Target, an electron transport protein from Pseudomonadota: MNCFIITNANKCIGCRTCEVACVVSHQETQDCASLTPKTFLPRIHVIKGVSVSTATTCRQCEDAPCANVCPNGAITRESDFVHVHQARCIGCKTCVVACPYGAMEVVSRPVVRNSGAGLNLVVEKAEANKCDLCHHRAEGPACIQACPTNAIMCVDRNKLEQLNFEKRRRAALNGIANQIF
Starting binder, a 70-residue minibinder: PYEDFKDMLEGARKLLEMAKNSPDKEMKKERLEKYLEMALKYVSQFAKGDAEIEEIKKKLEEIREELKSL

Predicted starting complex, target first:
């Protein structure tokens, strides 16, 4: 599967439900009860314009700038998505600079570490946070399922190329020049 | 965060109007019910001790009750 998320601005109502669903989808408990301001780290973002709204997120690039610039090899292009190996992330934010869509953020998450004496410590770990197409969900992207106006869809990149080829073919064979000659 | 809750309330109002005016009313009601379930869970997590967020929660609950009678 070679997909990415797109949003139809004509259907989006700016409600931010996709952001909530995204956060909940990536939590262990899969509910809102554990949400705090520090843990509310959505990977999809509602952008409000004057008369329209939309939601934007990672485009799962084929030749991913974030992967190419990562100094520690933390970001790789898998067959399905661009994957961040969080254990390798050093928090340098180079991937944030490289992303042309503003889809990458480096966030701090509290994690528990065993200190060796039976004590667990809560420390801050930097993570390169972006959409992963909800790779962990058999049901697919949570943002799509939560959208009340069906404004969000997952587009197969190979199918999009085929559809564009058919559009190009139709335009060329049925163009206005045919009507003149 | 407070702008998020306002946006969710406005979204619920828009969805309710769409459900009232649509020939596919049952599908729109189901979508609004799912939306309200998530919105109320989210708002409720942050509402304790905040009068403005509690007011938004109350208005969302009123919309859910109105939907039941629609």
């Amino acid at each position: 599967m070679n997909c990415f998320i797109i949003t139809n601005a004509n259907k989006c109502i700016g409600c931010r439900t996709c952001e909530v669903a995204c956060v909940v989808s990536h939590q262990e408990t899969q509910d809102c009860a554990s949400l705090t301001p520090k843990t509310f780290l959505p990977r999809i973002h509602v952008i409000k314009g004057v008369s329209v709204s939309t939601a934007t997120t990672c485009r799962q690039c084929e030749d991913a700038p974030c992967a190419n610039v990562c100094p520690n090899g933390a970001i790789t292009r898998e067959s399905d998505f661009v994957h961040v190996h969080q254990a390798r992330c050093i928090g340098c934010k180079t991937c944030v600079v490289a992303c042309p869509y503003g889809a990458m953020e480096v966030v701090s998450r509290p994690v528990v570490r065993n200190s060796g004496a039976g004590l667990n410590l809560v420390v801050e770990k930097a993570e390169a946070n972006k959409c992963d197409l909800c790779h962990h969900r058999a049901e697919g992207p949570a943002c799509i399922q939560a959208c009340p106006t069906n404004a969000i869809m997952c587009v197969d990149r190979n199918k999009l190329e085929q559809l564009n080829f058919e559009k190009r073919r139709r335009a060329a064979l049925n163009g206005i020049a045919n009507q003149i000659f | 965060p407070y702008e998020d809750f306002k946006d969710m309330l406005e979204g619920a109002r828009k969805l309710l109007e769409m459900a009232k005016n649509s020939p596919d009313k049952e599908m729109k009601k189901e979508r609004l019910e799912k939306y309200l379930e998530m919105a109320l869970k989210y708002v409720s997590q942050f509402a304790k001790g905040d009068a403005e967020i509690e007011e938004i929660k109350k208005k969302l609950e009123e919309i859910r009750e109105e939907l039941k009678s629609l």

The cysteine-rich motifs of the target are typical of proteins that carry iron-sulfur clusters. The starting binder placed two helices against it. Helix 1 faced target residues Ile13 to Thr17: binder Asp4 and Asp7 formed salt bridges with target Arg16, Asp7 also paired with target Lys48, and binder Lys14 and Leu15 lay against target Ile13. Helix 2 covered a largely nonpolar surface. Binder Met38 sat on target Val20 and Ala21, Tyr42 on Val20, Leu35 and Phe40, and Phe46 on Leu35, Thr36 and Pro37, while the side chain of binder Gln45 hydrogen-bonded to the backbone of target Ala33 and Leu35. At the other edge, binder Tyr35 and Arg31 reached target Pro148 and its neighbors. Both the structures and the binding outcomes described here were computed from models of the target and binder together; none was measured.

The first variant carried two mutations, G11K and Y42H. Binder Gly11, on helix 1, made only light contact with target Ile13 and Cys15; binder Tyr42, on helix 2, rested on target Val20, Leu35 and Phe40. Together the mutations were expected to reduce affinity, so the starting design remained the reference. No reliable model of the new contacts was obtained. His is smaller and more polar than Tyr, which may have suited the nonpolar surface poorly, but the pair did not show which mutation mattered.

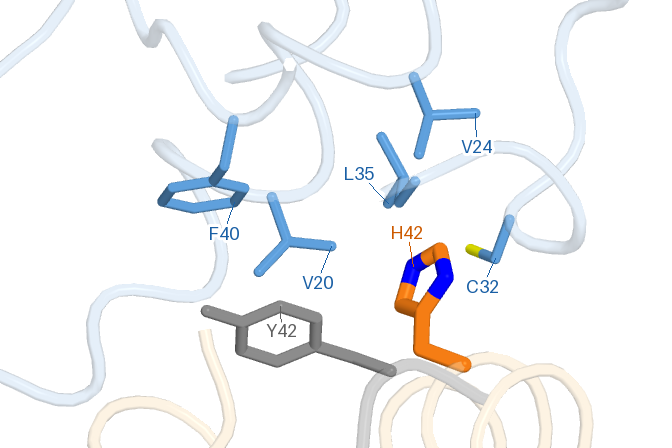
Close-up of Y42H, with the old side chain in gray, the new one in orange and target residues, including Val20, Leu35 and Phe40, in blue. Here and below, any dashes link polar atoms that lie close in one sampled model; the text goes by what most predictions agree on, which may be fewer bonds.

The second variant combined D7L and F46L. In the reference, binder Asp7 formed salt bridges with target Arg16 and Lys48, and binder Phe46 packed against target Leu35, Thr36 and Pro37. The combination was expected to reduce affinity and was not kept. Its interface could not be modeled with confidence. D7L removed a negative charge facing two positive ones, a plausible cost, though F46L may have contributed as much or more.

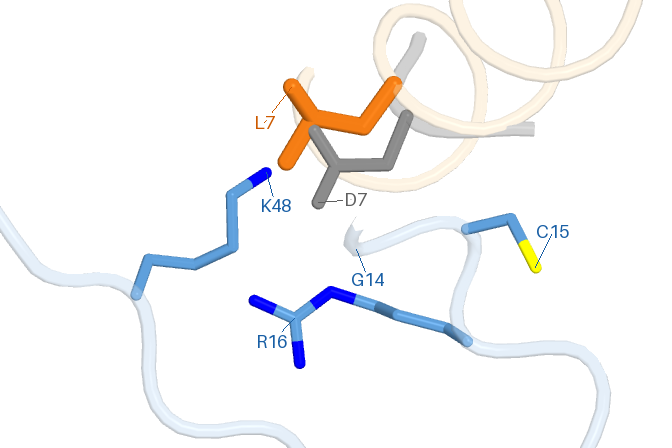
Close-up of D7L laid onto the pose of the earlier design, with target Gly14, Cys15, Arg16 and Lys48.

D4E and Y42G made up the next variant. Binder Asp4 formed a salt bridge with target Arg16 while lying near the like-charged target Glu19; Tyr42 had the nonpolar contacts already described. Reduced affinity was again the expectation, and the reference stood. The model gave no dependable view of either new residue. Gly has no side chain with which to cover target Val20, Leu35 and Phe40, a likely loss, whereas the effect of D4E, which kept the charge, could not be separated out.

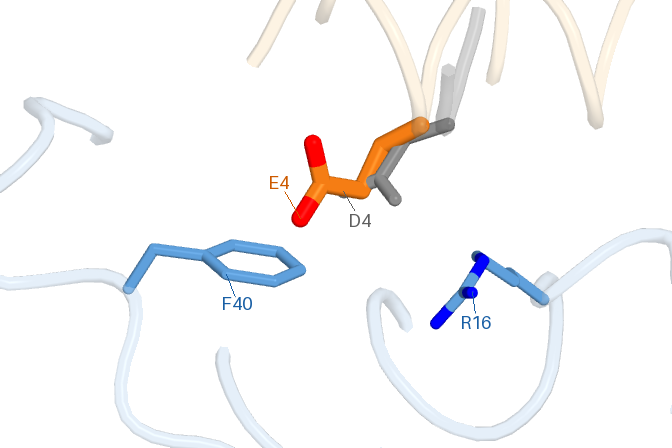
Close-up of D4E, with target Arg16 and Phe40.

R31Y was then tested alone. The side chain of binder Arg31, on helix 2, hydrogen-bonded to the backbone of target Cys147 and to target Asn150, and it also lay against target Pro148. This mutation was expected to reduce affinity, leaving the reference unchanged. The position of the new Tyr was uncertain. Tyr is uncharged and has fewer hydrogen-bonding groups than Arg, so it probably replaced those polar contacts poorly.

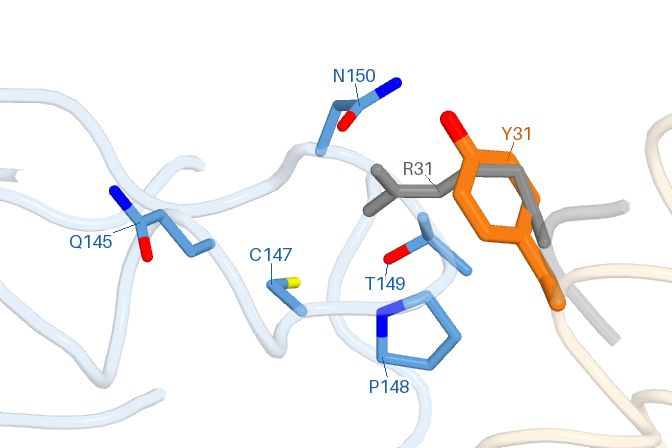
Close-up of R31Y, with target Gln145, Cys147, Pro148, Thr149 and Asn150.

The following variant carried G11A, which placed a methyl group where binder Gly11 had lightly touched target Ile13 and Cys15. Even this small mutation was expected to reduce affinity, and Gly11 was retained. No trustworthy contacts were available for Ala11. Limited room beside the target would be consistent with the result, but the model did not establish it.

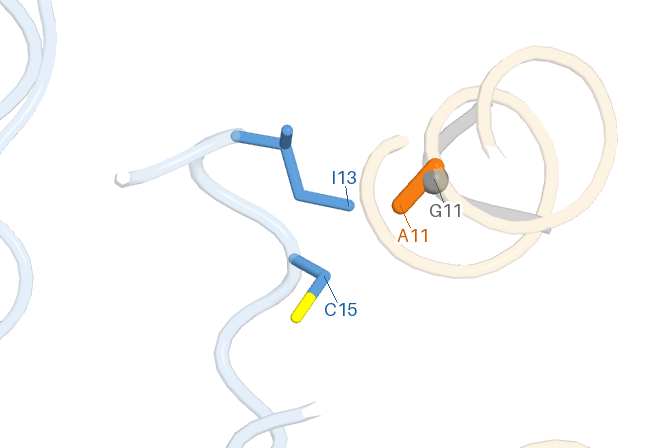
Close-up of G11A laid onto the pose of the earlier design, with target Ile13 and Cys15.

L15K and R31K were introduced together. Binder Leu15 packed on target Ile13 and Pro148, and binder Arg31 made the hydrogen bonds to target Cys147 and Asn150. The double variant was expected to reduce affinity; the reference did not change. Neither Lys could be placed with confidence. A charged side chain is a poor substitute for Leu against nonpolar residues, and Lys has fewer hydrogen-bonding groups than Arg, but the two effects were not resolved.

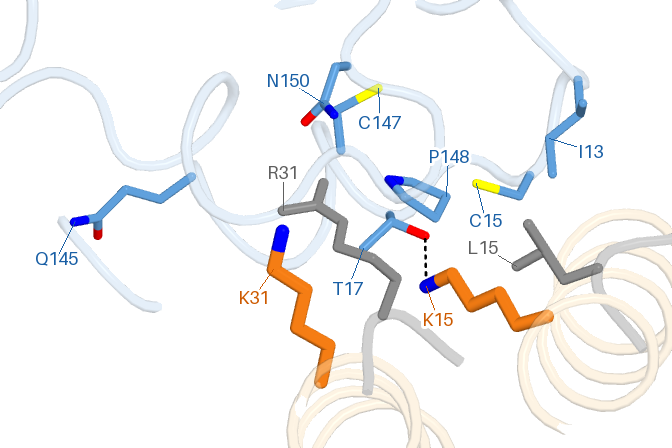
Close-up of L15K and R31K, with target Ile13, Pro148 and Asn150 among the residues drawn.

K14W replaced a residue of helix 1 whose side chain lay along target Ile13. The mutation was expected to enhance affinity, and the variant became the new reference. Trp14 kept the contact with target Ile13. Its large, nonpolar aromatic surface probably suited Ile better than a charged Lys did.

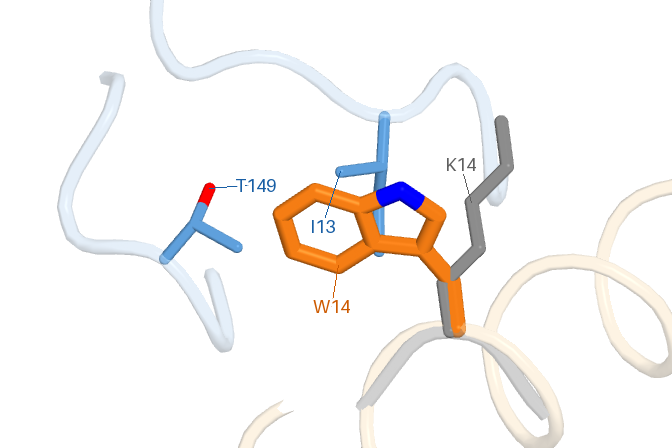
Close-up of K14W, with target Ile13 and Thr149.

F46L was next made on its own. Binder Phe46 still packed on target Leu35, Thr36 and Pro37, near the end of the helix 2 contact surface. A large reduction in affinity was expected, and Phe46 stayed in the reference. The contacts of Leu46 were not confidently defined. Leu is nonpolar too, so the smaller size and missing aromatic ring are the likelier causes.

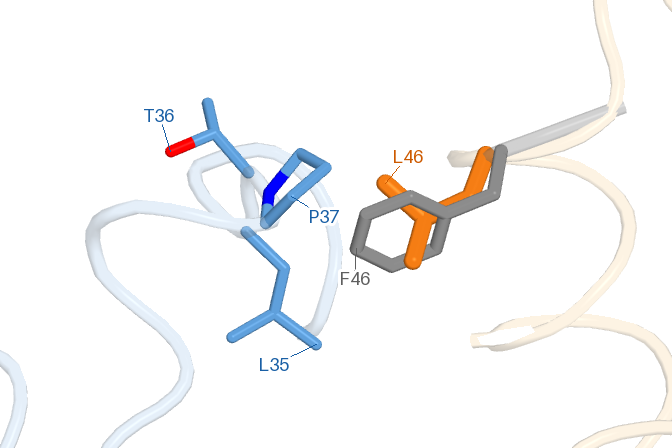
Close-up of F46L, with target Leu35, Thr36 and Pro37.

K41R exchanged one positively charged residue for another on helix 2, where binder Lys41 had packed on target Cys32. Affinity was expected to be essentially unchanged, and the mutation was not carried forward. Arg41 made only a slight contact with target Cys32. The conserved charge may explain why so little changed.

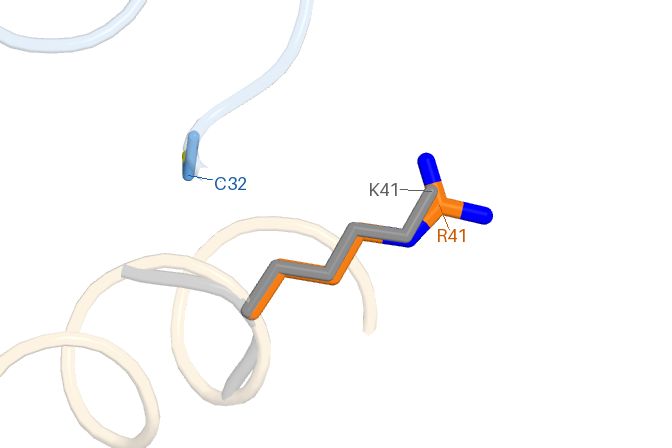
Close-up of K41R, with target Cys32.

P1M altered the first residue of the binder, in the loop ahead of helix 1, where Pro1 had no steady contact with the target. This mutation was expected to enhance affinity by a large margin and was added to the reference. Met1 now packed on target Phe40. A longer, flexible, nonpolar side chain probably gained contact with an aromatic residue that Pro1 had left untouched.

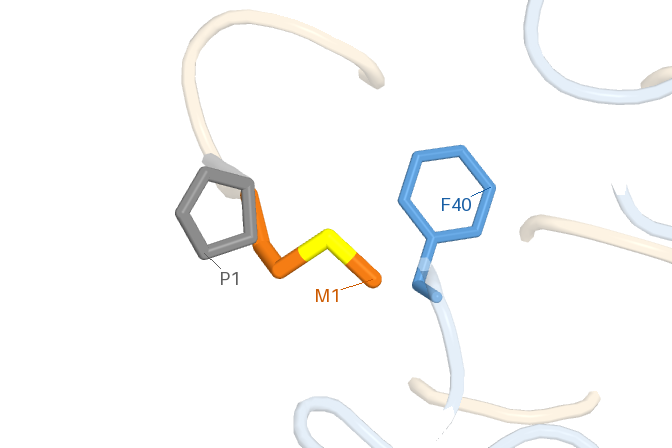
Close-up of P1M, with target Phe40.

With K14W and P1M in place, Y35H was tested. Binder Tyr35, on helix 2, packed on target Cys15, Thr17 and Pro148. The mutation was expected to enhance affinity, and His35 entered the reference. It kept its contact with target Cys15 and formed a hydrogen bond to target Thr17, but no longer reached Pro148. Binder Met38 gained contact with target Thr17, while Asp7 lost Cys15 and Tyr42 lost Leu35. The new hydrogen bond may have outweighed these losses, although the contacts alone did not prove it.

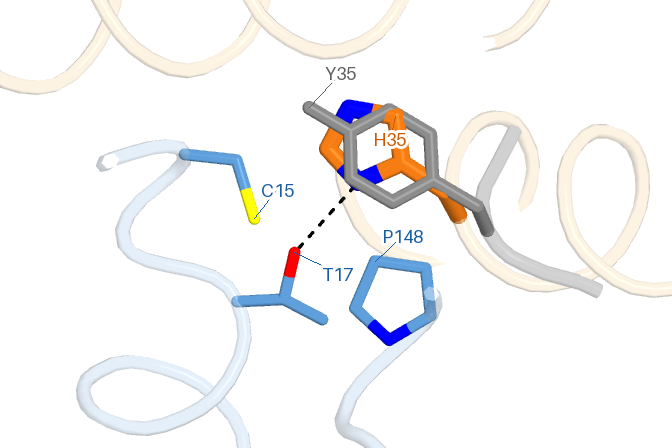
Close-up of Y35H, with target Cys15, Thr17 and Pro148.

The next variant paired D4Y with R31Y. Binder Asp4 still held its salt bridge with target Arg16, but binder Arg31 now made only light contact with target Pro148, Thr149 and Asn150. The pair was expected to reduce affinity greatly, and both original residues were kept. Tyr4 packed on target Arg16 and Phe40, and Tyr31 on Thr149, but the whole pose shifted. His35 lost its hydrogen bond to target Thr17, and Met38 lost Thr17 and Ala21. Loss of the negative charge opposite Arg16 may have contributed; the separate effects remained unknown.

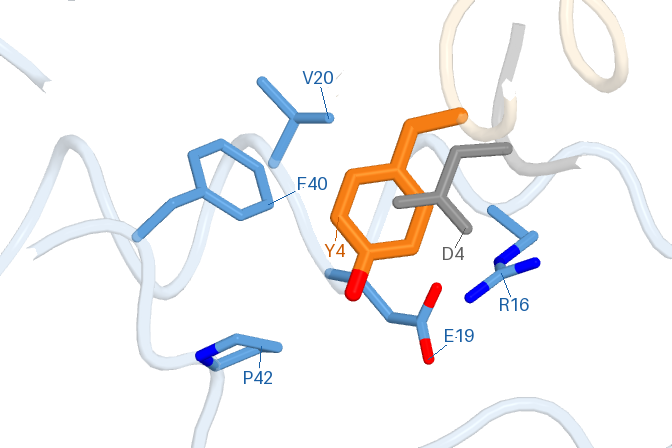
Close-up of D4Y, with target Arg16, Glu19 and Phe40 among the residues drawn.

F46Y kept an aromatic ring at position 46 and added a hydroxyl group, again where binder Phe46 met target Leu35, Thr36 and Pro37. Affinity was expected to fall sharply, and the reference was unaltered. Tyr46 had no well-defined placement. The added polar group was probably unwelcome at this mostly nonpolar contact.

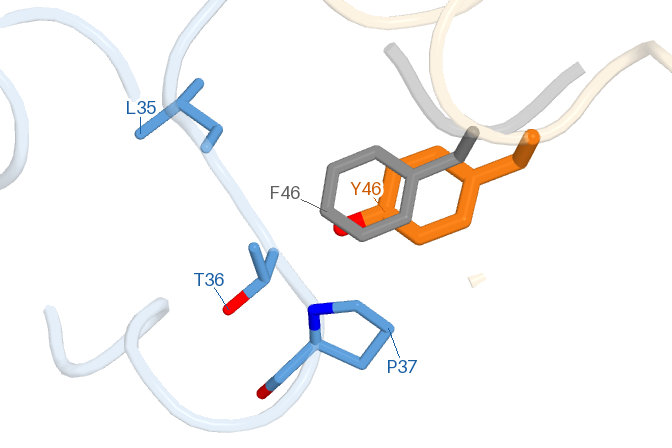
Close-up of F46Y, with target Leu35, Thr36 and Pro37.

M8Q and Y42F were then combined. Binder Met8, on helix 1, packed on target Val20, and binder Tyr42 on target Val20 and Phe40. The double variant was expected to enhance affinity and became the reference. Gln8 formed a backbone-to-backbone hydrogen bond with target Cys15 and another hydrogen bond to target Thr17. Phe42 covered target Val20, Cys32, Leu35 and Phe40. Elsewhere, Met1 gained Pro37, Glu3 gained Arg16 and Asp4 gained Phe40, while the Asp4 salt bridge with Arg16 and the Met38 contact with Thr17 were lost. Removing the Tyr hydroxyl probably suited the nonpolar surface, but the gain could not be divided between the two mutations.

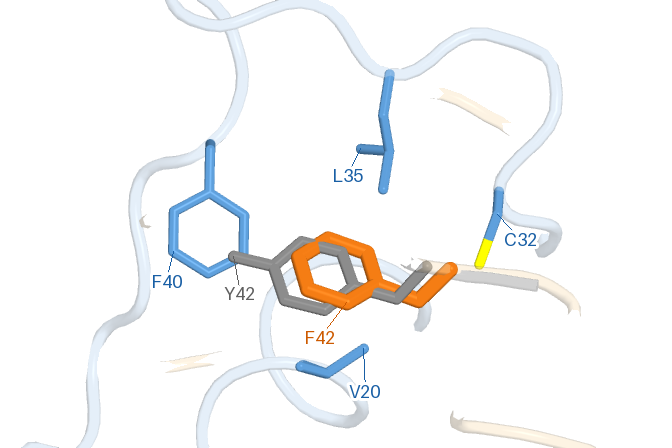
Close-up of Y42F, with target Val20, Cys32, Leu35 and Phe40.

F42H then changed position 42 alone, where binder Phe42 packed on target Val20, Cys32, Leu35 and Phe40. It was expected to reduce affinity by a large margin, so Phe42 was retained. His42 kept target Val20 and Phe40 but lost Cys32 and Leu35. The Asp4 salt bridge with Arg16 returned, and Arg31 and Met38 regained contacts with Pro148 and Thr17, yet these did not offset the change. A smaller, more polar ring probably covered the nonpolar surface less well.

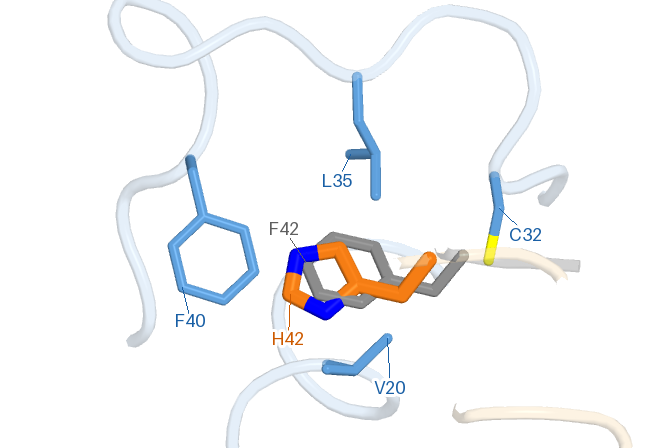
Close-up of F42H, with target Val20, Cys32, Leu35 and Phe40.

The best design overall was therefore the reference carrying P1M, M8Q, K14W, Y35H and Y42F. Relative to the starting binder, it was expected to enhance affinity by a large margin, and its interface was modeled with confidence.

Final binder: MYEDFKDQLEGARWLLEMAKNSPDKEMKKERLEKHLEMALKFVSQFAKGDAEIEEIKKKLEEIREELKSL

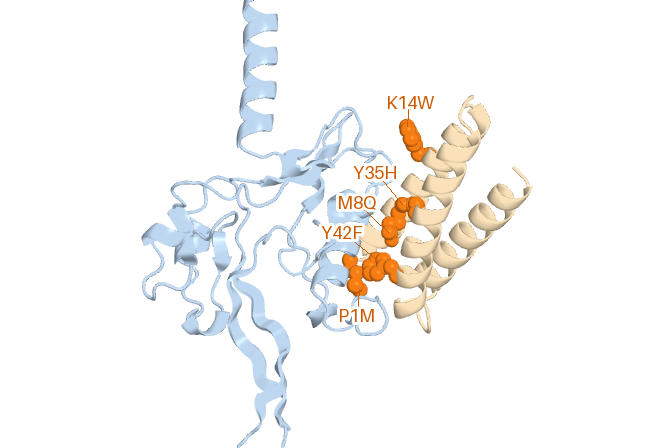
The whole final complex, with the target in pale blue, the binder in pale orange and the side chains that differ from the start shown as orange spheres.

Whether any of these designs binds in reality is unknown; what follows is what the predictions favored. The clearest requirement was an aromatic, nonpolar face on helix 2 against target Val20, Cys32, Leu35, Thr36, Pro37 and Phe40. Position 46 called for Phe, since Leu and Tyr were each strongly disfavored when tested alone. Position 42 also favored Phe: His was strongly disfavored in its place, although the advantage of Phe over Tyr was seen only alongside M8Q. A nonpolar residue at position 1 added contact with target Phe40, and Trp at position 14 suited target Ile13.

Polar groups were favored where the target offered partners. His35 could reach target Thr17, and Gln8 met Cys15 and Thr17, though its own contribution was not isolated. Gln45, never varied, kept its side-chain hydrogen bonds to the backbone of target Ala33 and Leu35. Acidic residues at positions 4 and 7 suited the positive charges of target Arg16 and Lys48, but their replacements were tested only in combination. Leu15 likewise fitted target Ile13 and Pro148, with its Lys replacement tested only in a pair.

Gly11 was best left alone, as even Ala was disfavored. Arg31 was preferred to Tyr in the starting design, although its contacts later weakened, and position 41 tolerated either Lys or Arg. The main things to avoid were polar or undersized replacements on the nonpolar face of helix 2 and added bulk at position 11.